Redesigning a minibinder against Rab-18

The binder covers a surface of Ras-related protein Rab-18 formed by a helix, an adjoining loop and neighbouring strands, where aromatic side chains lie among polar and charged ones. All structures and outcomes here come from computational prediction, so real binding may differ.

Target sequence: MDEDVLTTLKILIIGESGVGKSSLLLRFTDDTFDPELAATIGVDFKVKTISVDGNKAKLAIWVRAFKMYFENIKLYFLRMQKLIFYDVTRRDTFVKLDNWLNELETYCTRNDIVNMLVGNKIDKENREVDRNEGLKFARKHSMLFIEASAKTCDGVQCAFEELVEKIIQTPGLWESENQNKGVKLSHREEGQGGGACGGYCSVL

Starting binder, 73 residues: ESVYERFVNAMALIAVKRYARKHGLDPDGMDPEDYSDEEIDQMMKDVGLPPSVFDKAFDAAIEGDDAAIKALA

Predicted structure:
């Protein structure tokens, strides 16, 4: 365990209501899957410390719909590093991504913000959005891409680890002088194989 | 009280107090609970809160550090 500076990273999980944002967060932080409880409690914030490439990061993770109390607070939140969710079984949630991204471009002037598009609920049979559609959309908007399921654990750990890894690689976001040697920081398409949510990502 | 609610309340307090000081009003006489969300949002726009204030209020809300919030106000 490194003695590197523990940095708090502020991460926003955002997307239409019902796309599984809170369930995926609870899987990541608590390793539990209870979609009825997640919907009832309305989980909106969790903290978890992870280690990526020998760097400890304390993740402060918010779950929000784009409708927020104050416009000025909305502007602040939209500048955070983000996981942007849609439901692969509901094409309307994918189509609405244009609205989300238009808001981001209007409010965000920083070009060092890392965003990841997450196609969620891949465990369900009635898929309406193909993986390639999501990947092409993410590439068009210079976003990372992953598909995930809180139910099967697919992509859950990797979504956060790859987001943090990209943040580490971005000039000015992380004092990267303390990165461990020998760790390769690479981007590749994520496999959708099943595995423990706390397993290795495809970084190696 | 959720961390989000603490953050929102902190930003409202900071906005109202800074608005009072900017406009020559008594900060102790202005309570965020007496104003609508739209009025507070207009106060935030008026005083022009820098990103650093949001960052510090956010960190204070995570840690429950009321003294840090008051110092920002």

Each variant makes one substitution in the best design so far and is compared with it. Only improvements are carried forward.

Variant 1. Problem: Is aspartate 55 to glutamate good or bad news for binding? Solution: Bad news, as predicted binding suffers. In the binder's third helix, Asp55 hydrogen-bonds to target Tyr76. The longer glutamate keeps that bond and adds a salt bridge to target Lys10, but it also approaches target Glu177. Repulsion between these like charges may outweigh the gain.

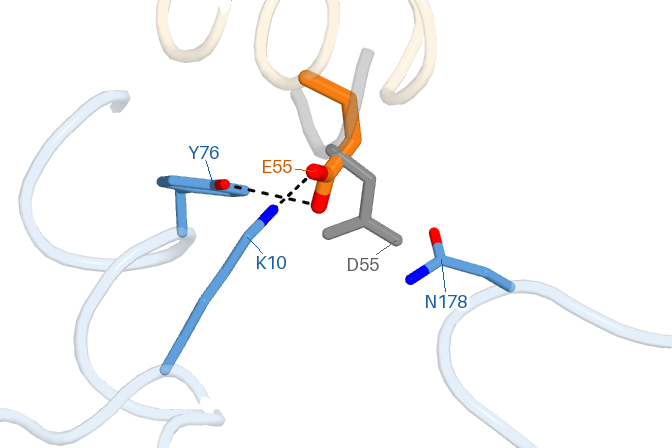
Aspartate 55 to glutamate, with the old side chain gray, the new one orange, and target Lys10, Tyr76 and Asn178 blue. In every panel, a dashed line is a polar contact in that particular model; the description keeps to bonds found in a majority of the models.

Variant 2. Problem: With tyrosine 4 to methionine, is binding tightened or loosened? Solution: Seemingly neither, as modelled. In the binder's first helix, Tyr4 rests against target Trp62, Arg64, Tyr69 and Phe77. Methionine keeps all but Arg64, suggesting that a flexible hydrophobic chain can stand in for the ring.

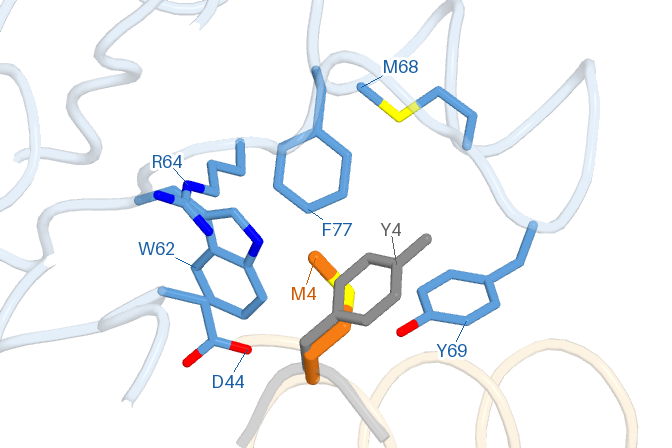
Tyrosine 4 to methionine, with target Trp62, Arg64, Tyr69 and Phe77.

Variant 3. Problem: Is there a binding penalty or bonus from isoleucine 40 to threonine? Solution: Neither is predicted. Both side chains touch target Phe70 from the binder's second helix. Threonine branches like isoleucine and retains a methyl group, which may be enough here.

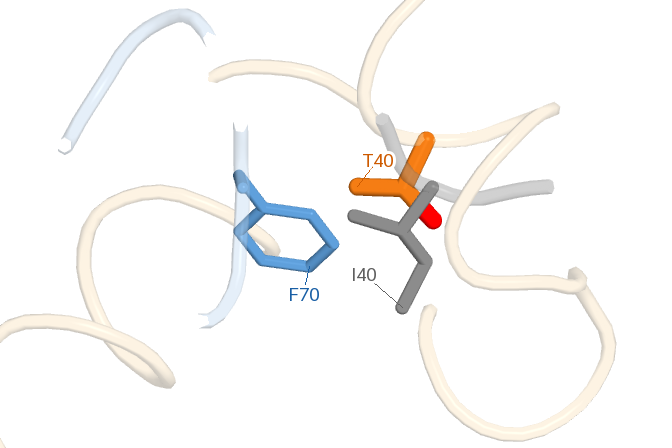
Isoleucine 40 to threonine, with target Phe70.

Variant 4. Problem: Should aspartate 41 to tyrosine enhance binding or worsen it? Solution: Binding is predicted to worsen greatly. From the binder's second helix, Asp41 lies against target Phe70 and Glu71 and hydrogen-bonds to the backbone of target Glu71 and Asn72. With tyrosine, the binder cannot be placed reliably. A small carboxylate suits the exposed backbone at the start of a helix, a role that a bulky ring probably cannot fill.

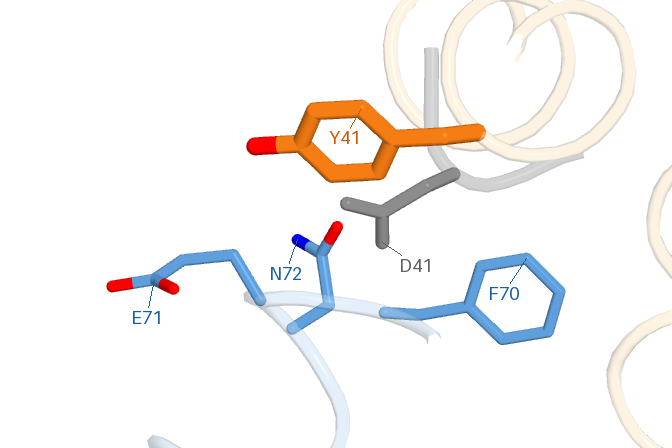
Aspartate 41 to tyrosine, with target Phe70, Glu71 and Asn72.

Variant 5. Problem: What does phenylalanine 54 to asparagine do to complex formation? Solution: Complex formation is predicted to be favoured, and the substitution is kept. In a binder loop, Phe54 contacts target Asn72, Ile73 and Tyr76. Asparagine gives up Ile73, stays against Tyr76 and hydrogen-bonds to Asn72. The backbone of binder Leu49 also gains a bond to Asn72, while binder Asp41 loses some of its own. An amide may suit this polar neighbour better than a ring does.

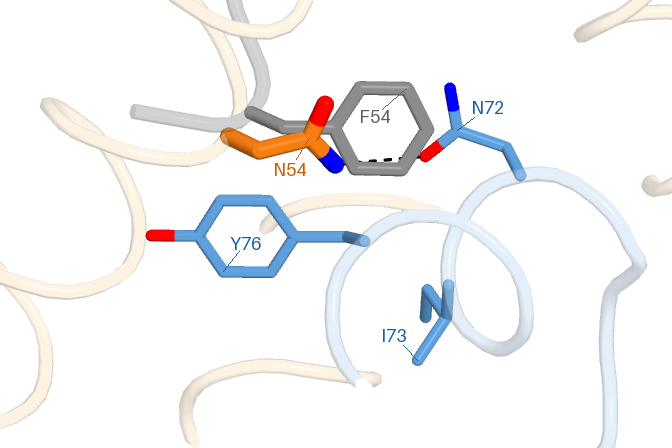
Phenylalanine 54 to asparagine, with target Asn72, Ile73 and Tyr76.

Variant 6. Problem: Is methionine 11 to serine likely to help or hurt the interaction? Solution: It is expected to hurt badly. Met11 reaches from the binder's first helix to target Ile73, whereas the serine variant yields no dependable bound arrangement. Serine is probably too short and polar to cover that hydrophobic side chain.

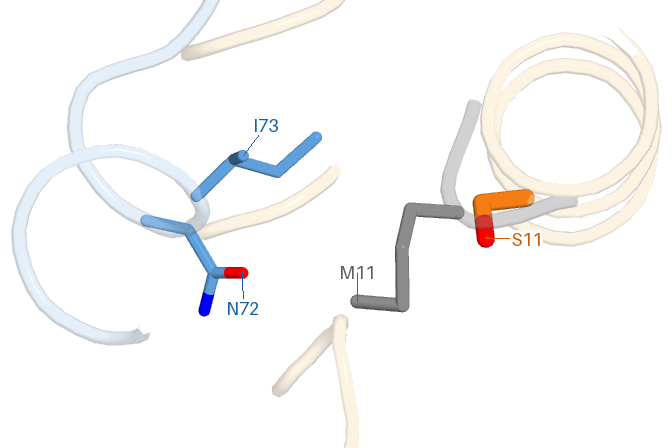
Methionine 11 to serine, overlaid on the earlier design's pose, with target Asn72 and Ile73.

Variant 7. Problem: Is proline 51 to phenylalanine good or bad news for binding? Solution: Good news, as predicted binding rises, and the substitution is kept. In the binder's loop, Pro51 only grazes target Tyr76. Phenylalanine settles against both Leu75 and Tyr76 of the target helix, plausibly burying more hydrophobic surface. Elsewhere, the backbones of binder Val3 and Tyr4 gain hydrogen bonds to target Asp44.

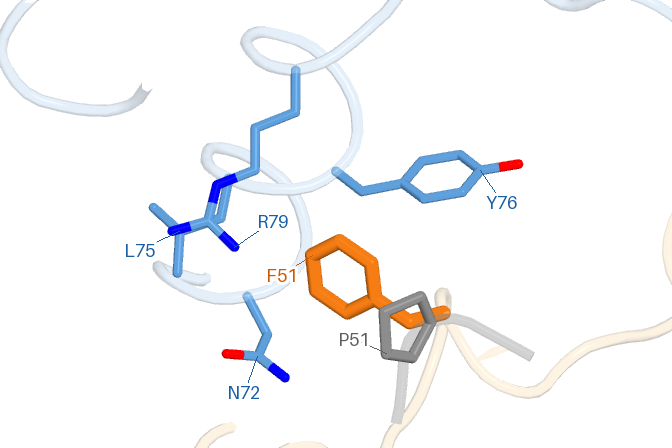
Proline 51 to phenylalanine, with target Asn72, Leu75, Tyr76 and Arg79.

Variant 8. Problem: With proline 50 to threonine, is binding tightened or loosened? Solution: Loosened, by the look of the prediction. Binder Pro50, in the same loop, nestles against target Asn72, Ile73 and Tyr76, while threonine makes no lasting contact. The proline ring probably supplies both a packing surface and stiffness for the loop.

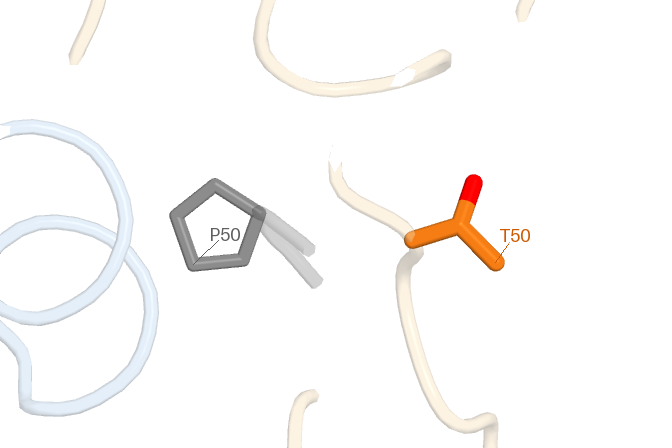
Proline 50 to threonine, with the old binder overlaid on the new pose.

Variant 9. Problem: Is there a binding penalty or bonus from methionine 44 to isoleucine? Solution: A large penalty is predicted. In the binder's second helix, Met44 spans target Phe70 and Ile73. Isoleucine keeps Phe70 but meets target Asn72 instead of Ile73, and the binder's backbone bonds to target Asp44 disappear. Both residues are hydrophobic, so methionine's reach and unbranched shape seem to matter.

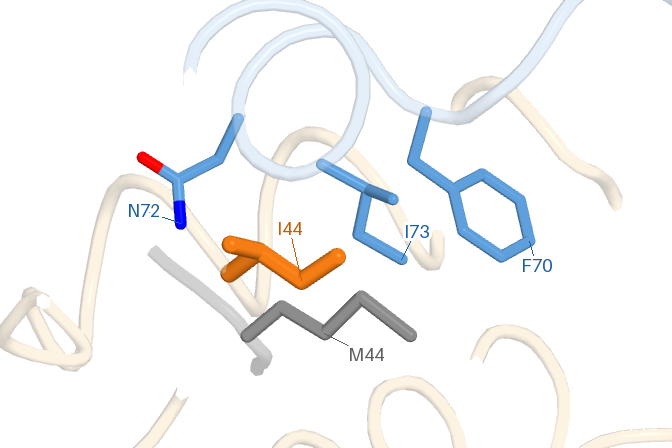
Methionine 44 to isoleucine, with target Phe70, Asn72 and Ile73.

Variant 10. Problem: Should phenylalanine 58 to tryptophan enhance binding or worsen it? Solution: Binding is predicted to worsen. From the binder's third helix, Phe58 touches target Lys10, Phe45, Ala60 and Trp62. Tryptophan loses Ala60, and binder Val3 and Tyr4 lose their bonds to target Asp44. The larger ring may sit less snugly and shift the binder.

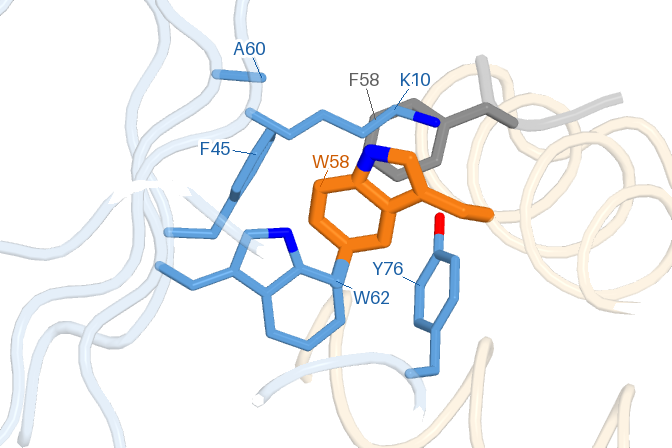
Phenylalanine 58 to tryptophan, with target Lys10, Phe45, Ala60 and Trp62.

Variant 11. Problem: What does aspartate 55 to alanine do to complex formation? Solution: Complex formation is predicted to be strongly disfavoured. In the best design so far, Asp55 forms a salt bridge with target Lys10. Alanine cannot make that bridge, but the variant's placement is too uncertain to show whether this is the cause.

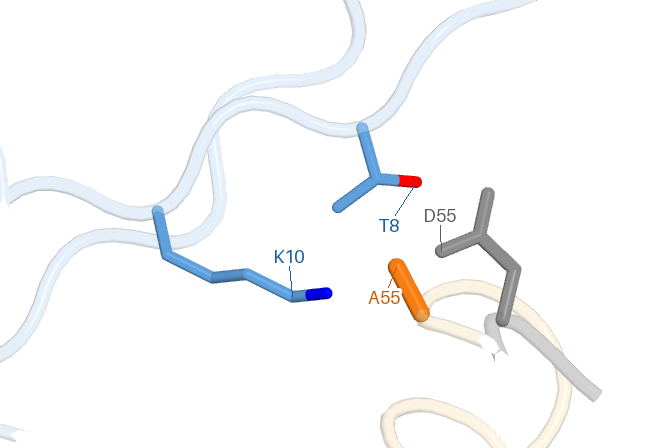
Aspartate 55 to alanine, overlaid on the earlier design's pose, with target Thr8 and Lys10.

Variant 12. Problem: Is aspartate 55 to leucine likely to help or hurt the interaction? Solution: The modelled interaction stays about the same, so aspartate remains. Leucine also loses the bridge to target Lys10 and has no persistent target contact, so the missing charge alone cannot explain alanine's result. Leucine branches at the same carbon as aspartate, unlike alanine or glutamate, which hints that shape matters, though the contacts do not settle it.

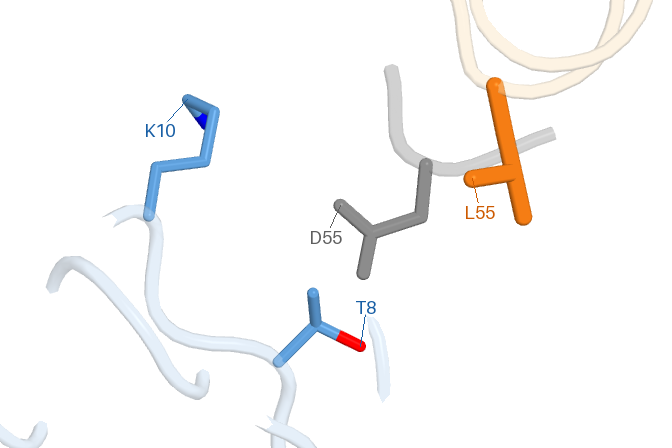
Aspartate 55 to leucine, with target Thr8 and Lys10.

Variant 13. Problem: Is aspartate 59 to asparagine good or bad news for binding? Solution: Good news, as computed binding improves, and the substitution is kept. In the binder's third helix, Asp59 forms a salt bridge with target Lys58, whereas neutral asparagine has no regular target partner. That local change does not explain the gain. Distant shifts may contribute: binder Ser2 hydrogen-bonds to target Asp44, and binder Tyr4 trades target Phe66 and Lys67 for Arg64.

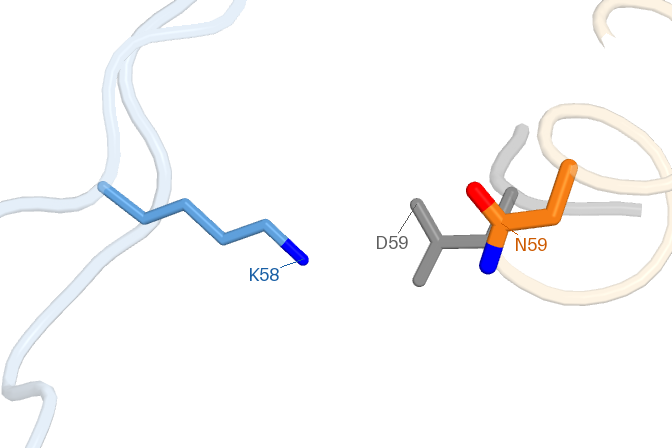
Aspartate 59 to asparagine, with target Lys58.

Variant 14. Problem: With leucine 49 to threonine, is binding tightened or loosened? Solution: Greatly loosened, according to the prediction. Binder Leu49 hydrogen-bonds through its backbone to target Asn72. With threonine that bond goes, and binder Pro50 loses touch with target Asn72 and Ile73. The leucine side chain probably acts indirectly, holding the loop in shape.

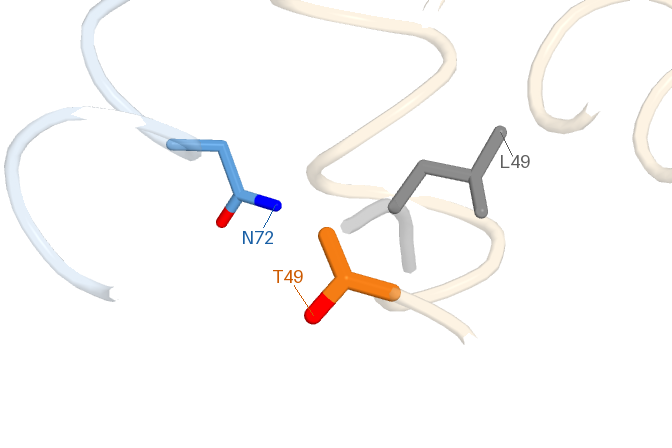
Leucine 49 to threonine, with target Asn72.

Variant 15. Problem: Is there a binding penalty or bonus from alanine 73 to leucine? Solution: A penalty is predicted. At the binder's C-terminus, neither residue consistently touches the target. Binder Ser2 and Val3 lose their bonds to target Asp44, but the contacts do not reveal why.

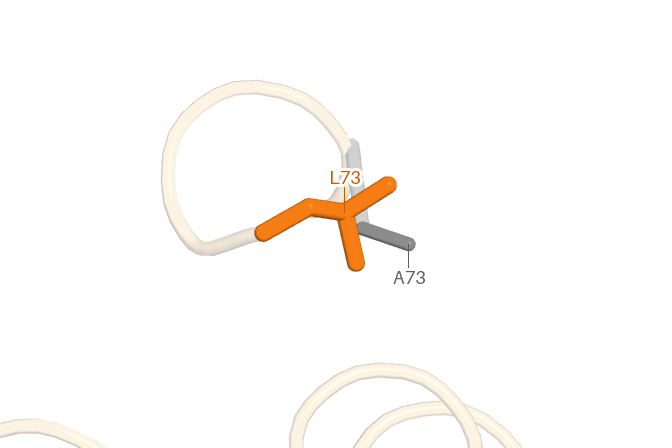
Alanine 73 to leucine in the binder.

The best design overall combines phenylalanine 54 to asparagine, proline 51 to phenylalanine and aspartate 59 to asparagine. It is predicted to bind far better than the starting design, with a confidently modelled interface.

Final sequence: ESVYERFVNAMALIAVKRYARKHGLDPDGMDPEDYSDEEIDQMMKDVGLPFSVNDKAFNAAIEGDDAAIKALA

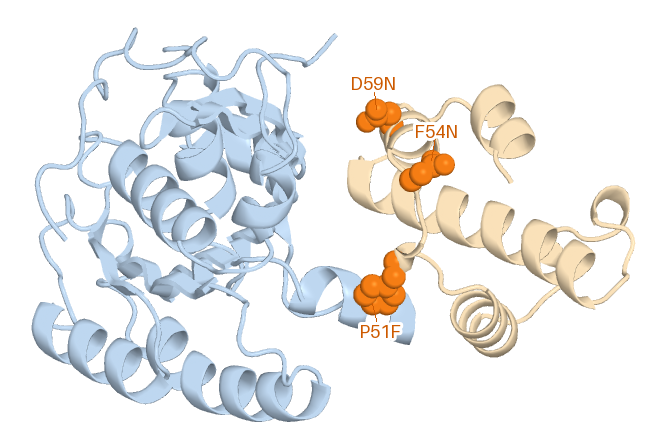
The final complex, with the target pale blue, the binder pale orange and the substituted side chains as orange spheres.

Against this target, the predictions favour hydrophobic side chains of the right shape: long methionines at binder positions 11 and 44 against target Ile73, proline 50 and phenylalanine 51 around target Tyr76, and phenylalanine 58 beside target Trp62. They also favour compact polar residues near the start of the target helix, namely aspartate 41 and asparagine 54, although the latter's direct contacts do not persist in the final design. Leucine is preferred at binder position 49 and asparagine at 59, while position 4 tolerates methionine, 40 threonine and 55 leucine.

The predictions argue against bulkier rings at binder positions 41 and 58, serine at 11, isoleucine at 44, threonine at 49 or 50, alanine or glutamate at 55, and leucine at 73.